Side-chain substitutions in a nanobody against a GatB/YqeY domain-containing protein

The site on this GatB/YqeY domain-containing protein, from the Microgenomates group, poses a problem of mixed chemistry. Its helices and loops expose greasy methionines among lysines and glutamates, so a binder has to accommodate nonpolar surface and both signs of charge at close quarters. Every structure and binding outcome described here is computed, and none is measured.

Target sequence: MLIEKVRTDLYQATKARDLPRVRALRMLISSLEYLEKRGSQVTTEDEMAAVKLEIKKRKEAIEAFGQVGEQERVKDEEDEMKVLMEYMPEQVGEDEVRKVVKEVVGEAGEGVNKGMVIGKVIGKIGKEKVDGNLVARIVNELVK

Starting nanobody (VHH): EVQLVESGGGLVQAGGSLRLSCVASGISAGLYYVAWYRQPPGNERDWVATITLVRIKYADSVKGRFTVSRDNAKNTLYLQMNSLEPEDTATYYCWDYFNDIWGQGTLVTVSS

Residues are numbered sequentially along each chain, without an antibody numbering scheme. All substitutions are in the binder, and each candidate is made from and compared with the parent sequence, the best design up to that point.

1. Tyr33Thr alters a CDR1 residue that packs on target Met85 and Met88 and hydrogen-bonds to Gln91 and the backbone of Pro89. The substitution is predicted to be strongly affinity-reducing. Threonine keeps only the Met88 contact, and neighboring CDR2 residues lose their hold on target Met81 and Met85. Shortening this side chain probably removes support that nothing else in this candidate replaces.

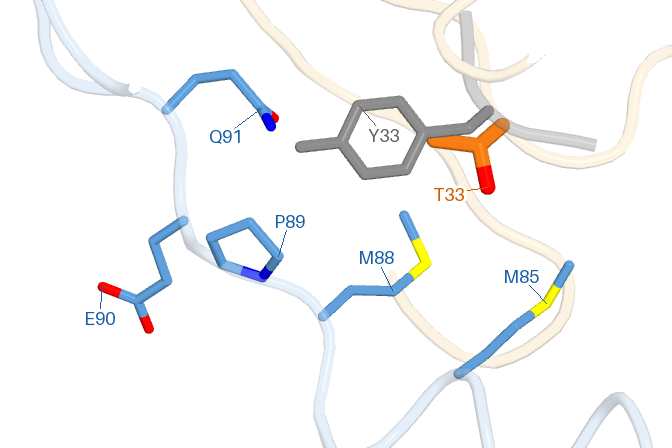
Tyr33Thr beside target Met85, Met88, Pro89 and Gln91, with the old side chain in gray, the new one in orange and target residues in blue. These views use one predicted model apiece and draw its polar contacts as dashes; only those that persist from model to model count as bonds in the text.

2. Ser28Asn and Tyr32Val in CDR1 are combined with Tyr97Ile in CDR3. In the parent, Ser28 hydrogen-bonds to target Glu63, Tyr32 lies against target Lys59 and Met81, and Tyr97 against target Lys52 and Met88. According to the structural model, the set greatly decreases binding. No reliable pose emerges, so the loss of two aromatic surfaces is only a possible explanation.

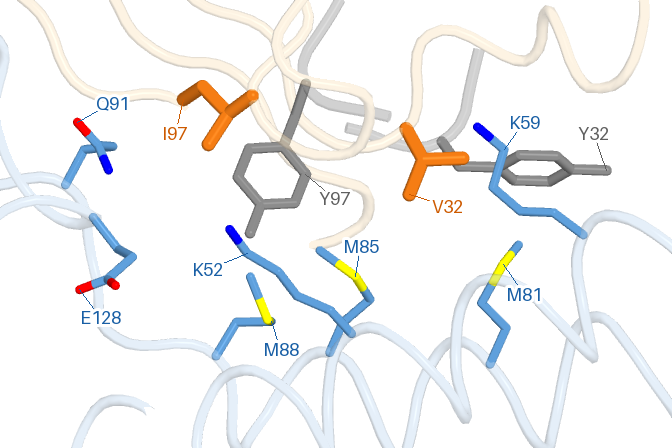
Tyr32Val and Tyr97Ile near target Lys52, Lys59, Met81 and Met88.

3. Arg55Lys exchanges a CDR2 residue that forms a salt bridge with target Glu90. With lysine swapped in, the nanobody is expected to bind much as the parent does. The salt bridge persists, suggesting that either positive group serves. Arg55 is kept.

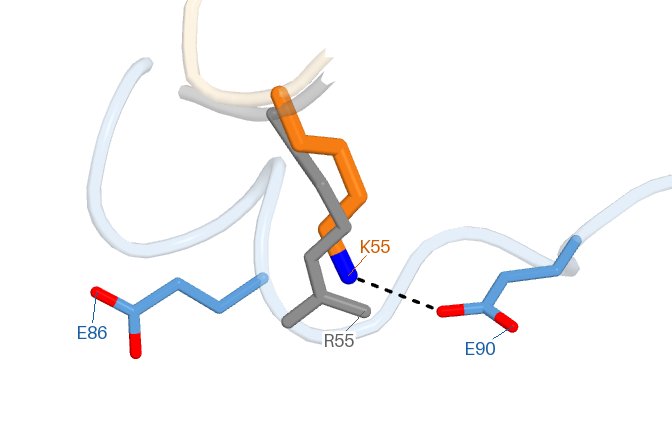
Arg55Lys with target Glu86 and Glu90.

4. Val54Ile adds one carbon to a CDR2 side chain resting on target Lys82 and Met85. The computed outcome is an improvement in binding. Isoleucine keeps both contacts and reaches target Glu86, while binder Phe98 gains contact with target Met88. The extra carbon probably covers more of the helix while preserving valine's branched shape. This candidate becomes the parent sequence.

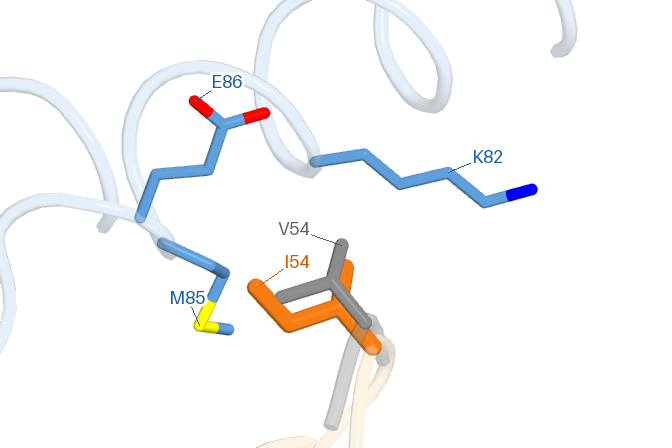
Val54Ile with target Lys82, Met85 and Glu86.

5. Ile54Met, Arg55Glu and Tyr97Phe are made together. Ile54 touches target Lys82, Met85 and Glu86, Arg55 pairs with target Glu90, and Tyr97 packs on target Lys52, Met88 and Pro89. With these in place, the binder is predicted to fall far short of the parent. Met54 retains only Lys82, Phe97 loses Pro89, and Glu55 puts a negative charge beside Glu90. Repulsion and thinner packing may both contribute.

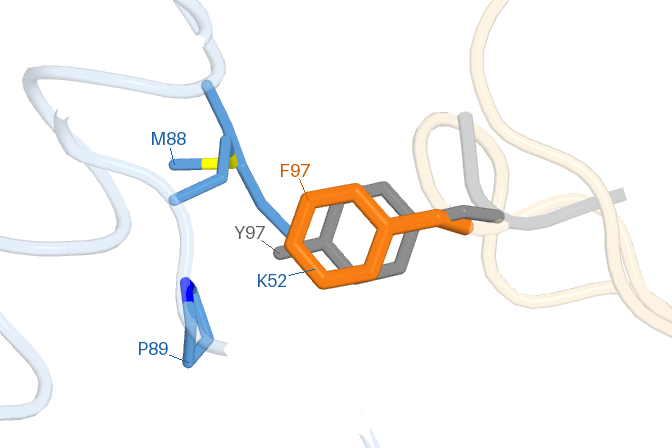
Tyr97Phe with target Lys52, Met88 and Pro89.

6. Leu53Lys places a charge at a CDR2 position that packs on target Met81 and Lys82. The computed verdict is strongly detrimental, and the complex has no dependable pose. A likely reason is that the amino group is poorly suited to a methionine surface with another lysine next to it.

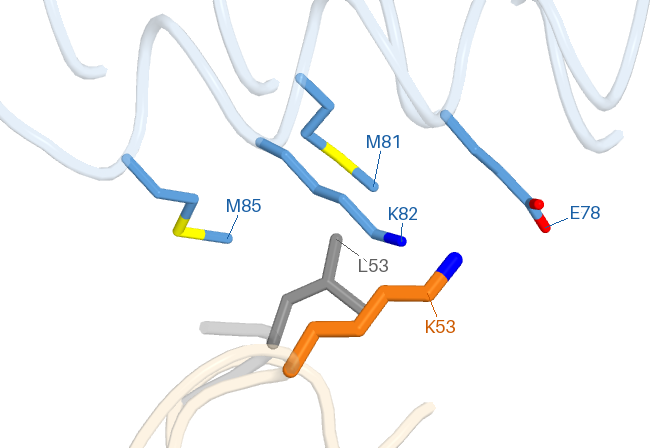
Leu53Lys laid onto the parent's pose, near target Glu78, Met81, Lys82 and Met85.

7. Ser28Arg, Tyr32Phe, Leu53Asn and Ile54Phe span CDR1 and CDR2. The original binder residues contact, respectively, target Glu63; Lys59 and Met81; Met81 and Lys82; and Lys82, Met85 and Glu86. The combination is predicted to reduce affinity sharply. Without a trustworthy pose the cause is unresolved, although a polar residue at binder position 53 and a bulky ring at 54 could each disturb the packing.

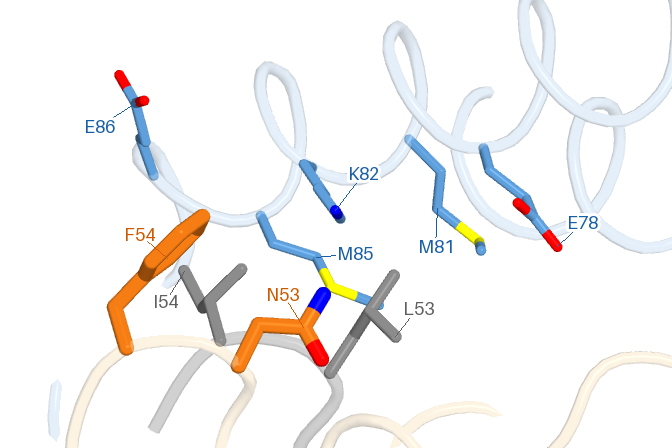
Ile54Phe and Leu53Asn near target Met81, Lys82, Met85 and Glu86.

8. Tyr32Asp, Tyr33Ala and Phe98Leu replace three aromatic residues. Tyr32 packs on target Lys59 and Met81, and Tyr33 touches target Met88 and hydrogen-bonds to the Pro89 backbone. Phe98, in CDR3, covers target Lys52, Ile55, Lys56, Met85 and Met88. The structural model indicates increased binding, and all three are carried forward.

Asp32 keeps the tyrosine's contacts and adds a salt bridge to Lys59, Ala33 only grazes Met85 and Met88, and Leu98 stays on Lys52, Ile55 and Lys56. Binder Thr50 replaces binder Tyr37 as a hydrogen-bond partner of target Gln91. The new charge pair is a plausible source of the gain, but no substitution is isolated. Despite the result of candidate 1, Tyr33 appears dispensable in this setting.

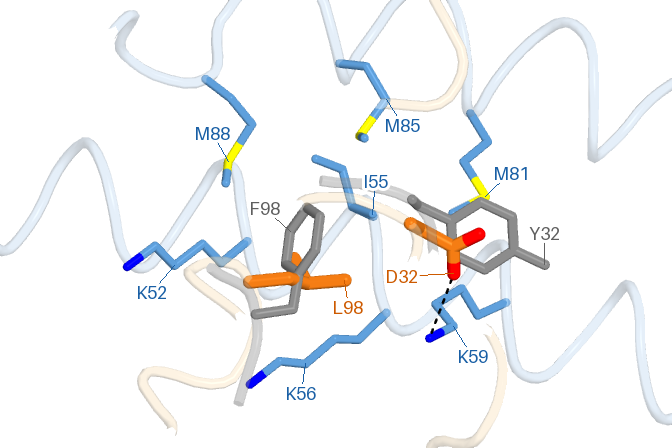
Phe98Leu and Tyr32Asp with target Lys52, Ile55, Lys56, Lys59 and Met81.

9. Ser28Asn is made alone, at a position that now has no steady target contact. The resulting nanobody is expected to bind about as well as the parent, which is retained. Asparagine merely brushes target Lys59 and Glu63, probably too lightly to matter.

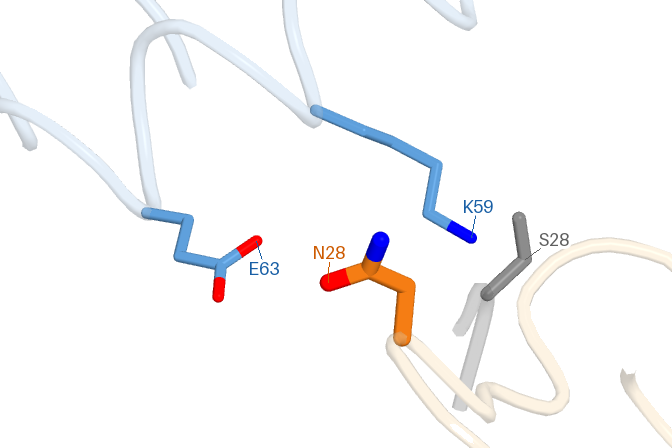
Ser28Asn with target Lys59 and Glu63.

10. Thr52Asn changes a CDR2 residue that also lacks a consistent partner. The computed outcome is essentially no change, and the substitution is not adopted. Binder Asn52 and Ala33 both gain packing on target Met85, while binder Asp32 loses packing on target Lys59. These small shifts may offset one another.

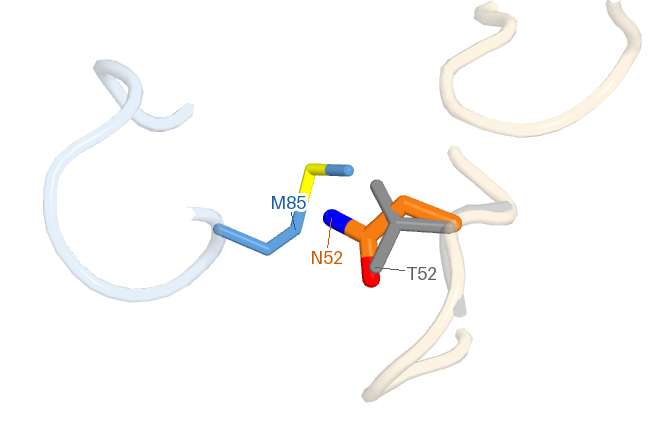
Thr52Asn with target Met85.

11. Asp32Glu lengthens the acidic residue that touches target Met81 and pairs with target Lys59. With glutamate in place, the binder is predicted to roughly match the parent. The Met81 contact goes but the salt bridge remains, suggesting that the charge matters more than the exact reach. Asp32 stays.

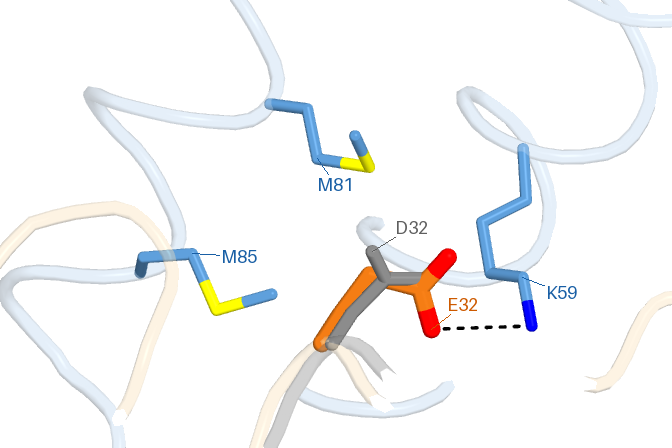
Asp32Glu with target Lys59, Met81 and Met85.

12. Leu53Arg replaces the leucine, which in this parent lies on target Met81 and Met85. The modelled effect on binding is severely detrimental, and no pose can be assigned with confidence. As with lysine, the probable cost is forcing a charged group onto nonpolar surface near target Lys82.

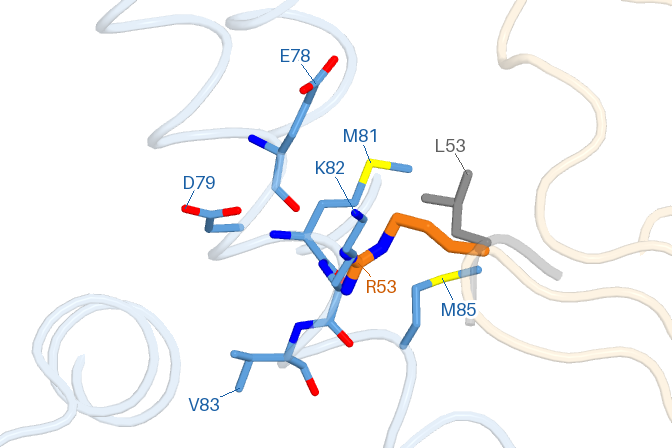
Leu53Arg laid onto the parent's pose, near target Glu78, Met81, Lys82 and Met85.

13. Ile27Phe, Ser28Ala, Arg55His and Tyr97Gln affect all three CDRs. Ile27 and Ser28 have no steady contacts, Arg55 pairs with target Glu90, and Tyr97 packs on target Met88 and Gln91 and makes a backbone hydrogen bond to Lys52. The set is predicted to be strongly affinity-reducing. The pose shifts, bringing Phe27 onto target Glu60 and Glu63 and Ala28 onto target Lys59, Glu60 and Glu63. His55 loses the salt bridge and Gln97 keeps only the backbone bond, losses that the new CDR1 contacts apparently cannot offset.

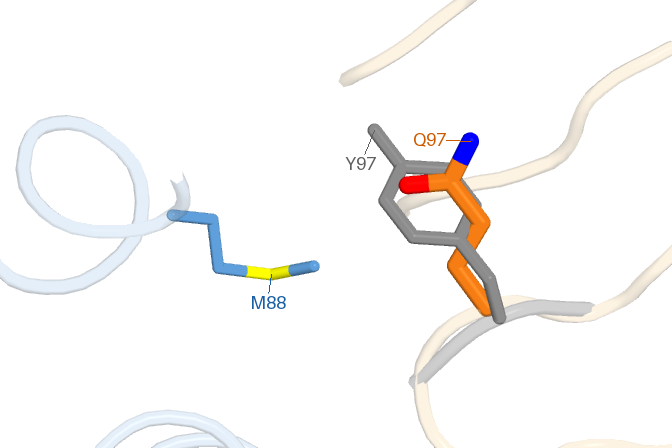
Tyr97Gln near target Met88, with the parent laid onto the candidate's pose.

14. Asn99Val alters a CDR3 residue in only marginal contact with target Lys56. According to the model, binding is largely unaffected, and the parent stands. Valine is just as peripheral, which probably explains why the change in polarity matters little.

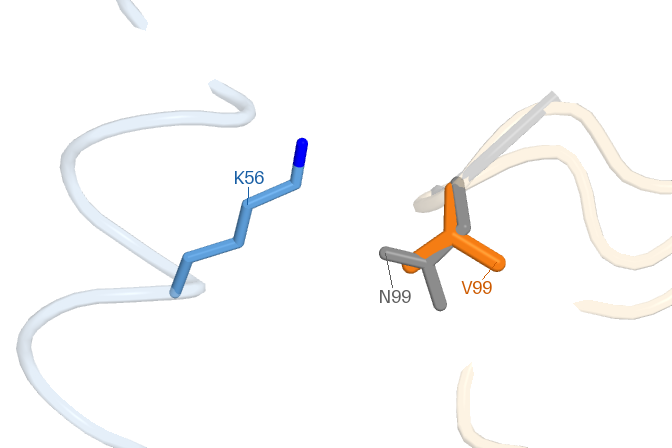
Asn99Val with target Lys56.

15. Ser28Asn, Ala29Ile, Leu53Met and Asn99Thr are combined. Ser28 has no steady partner, Ala29 and Asn99 skim target Lys59 and Lys56 respectively, and Leu53 packs on target Met81 and Met85. With the four swapped in, the nanobody is predicted to be a stronger binder, and it becomes the parent sequence.

Met53 adds target Lys82 to the leucine's contacts, and Asn28 makes a backbone hydrogen bond to target Lys59. Ile29 and Thr99 make no lasting contact. Binder Leu31 now packs on target Lys59 and Ile62, while binder Asp32 loses packing but keeps its salt bridge. A flexible nonpolar side chain at 53 and a resettled CDR1 may both help, though their shares cannot be separated.

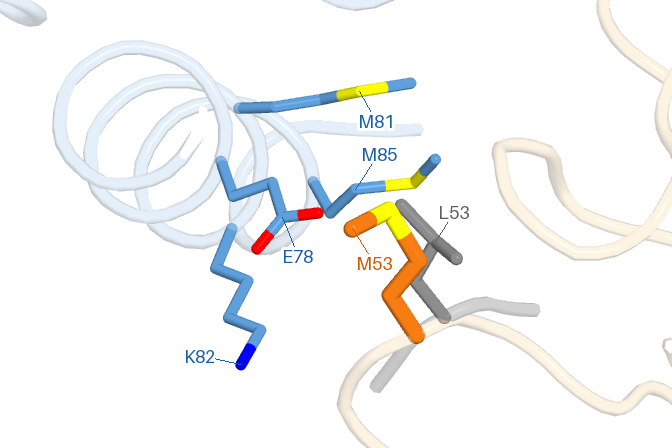
Leu53Met with target Glu78, Met81, Lys82 and Met85.

16. Thr52Asn, Arg55Leu and Leu98Tyr are introduced together. Thr52 lightly touches target Met85 and Met88, and Arg55 lightly touches target Glu86 and Glu90. Leu98 packs on target Ile55 and Lys56, with a backbone hydrogen bond to the latter. The computed outcome is a steep decline in binding. Asn52 packs on Met85, Leu55 finds no partner, and Tyr98 trades Lys56 for Met85 and Met88. Binder Asn28 and Leu31 also release target Lys59. Since Thr52Asn was neutral in an earlier parent, the other two substitutions are the likelier causes.

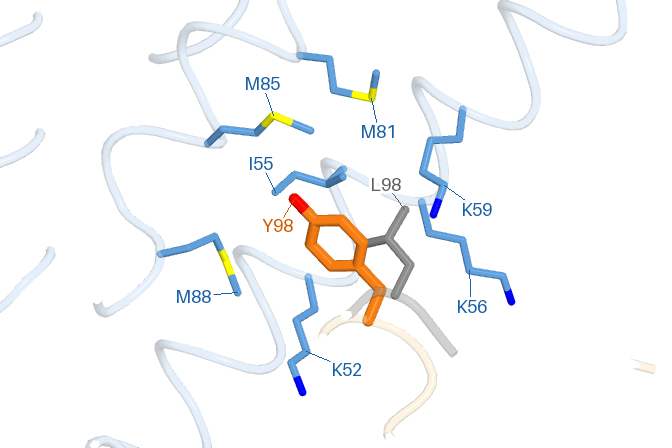
Leu98Tyr with target Ile55, Lys56, Met85 and Met88.

17. Trp95Phe, Tyr97Asp and Asp100Leu all fall in CDR3. Trp95 packs on target Gln91, Tyr97 covers target Lys52, Met88 and Pro89, and Asp100 grazes target Lys52. With these in place, the binder is predicted to underperform the parent by a wide margin. Phe95 loses Gln91, and Leu100 remains peripheral. Asp97 gains a salt bridge to Lys52 and still touches Met88, but loses Pro89. The added charge pair seems unable to make up for the lost aromatic packing.

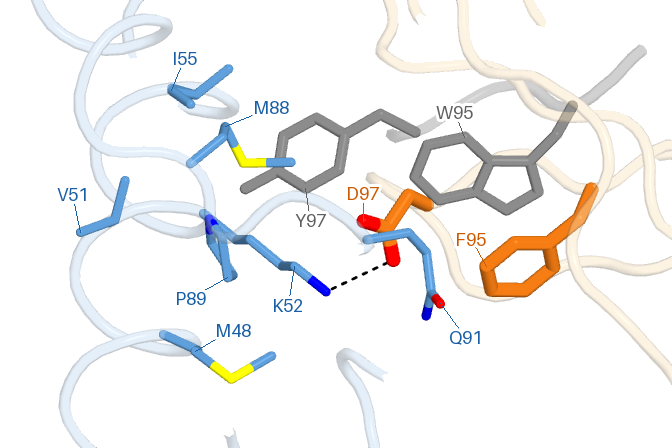
Tyr97Asp and Trp95Phe with target Lys52, Met88, Pro89 and Gln91.

18. Ile27Phe, Leu31Ala and Ile54Val enlarge one side chain and trim two. Ile27 is barely in contact with target Lys59, Leu31 packs on target Lys59 and Ile62, and Ile54 on target Lys82, Met85 and Glu86. The computed verdict is heavily detrimental, with no credible pose. Reversing the gain of candidate 4 while shortening Leu31 probably weakens two packing sites, although Phe27 may also contribute.

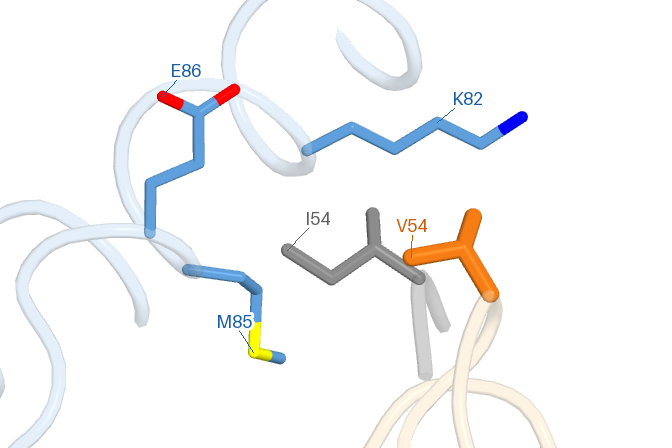
Ile54Val laid onto the parent's pose, near target Lys82, Met85 and Glu86.

The best design overall is candidate 15, which has a confidently modelled interface and is predicted to bind far better than the starting nanobody. It carries Ser28Asn, Ala29Ile, Tyr32Asp, Tyr33Ala, Leu53Met, Val54Ile, Phe98Leu and Asn99Thr.

Final sequence: EVQLVESGGGLVQAGGSLRLSCVASGINIGLDAVAWYRQPPGNERDWVATITMIRIKYADSVKGRFTVSRDNAKNTLYLQMNSLEPEDTATYYCWDYLTDIWGQGTLVTVSS

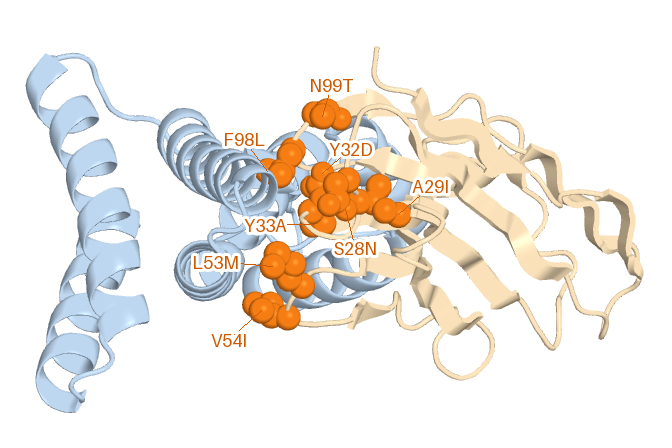
The final complex, with the target in pale blue, the binder in pale orange and side chains that differ from the start as orange spheres.

The predictions favor nonpolar side chains on the target helix bearing Met81, Lys82 and Met85: methionine or leucine at binder position 53, and isoleucine at 54. On the helix running from target Lys52 to Ile62, they favor binder Leu31, Leu98 and an acid at 32, either aspartate or glutamate, to pair with Lys59. Binder Tyr97 and Trp95 cover target Met88, Pro89 and Gln91. Every candidate that replaces Tyr97 is predicted to bind much worse, though each carries other substitutions too.

Binder Lys57 pairs with target Glu90, and arginine or lysine suits nearby position 55. The binder framework also contributes, with Trp47 on target Gln91 and Val92 and Glu44 paired with target Arg137, but these positions are untested. Binder positions 28, 52 and 99 tolerate the single substitutions tried.

The clearest thing to avoid is a positive charge at binder position 53. The predictions also disfavor shortening Tyr33 to threonine on its own and, less certainly, removing the positive charge at 55 or the aromatic bulk at 95 and 97.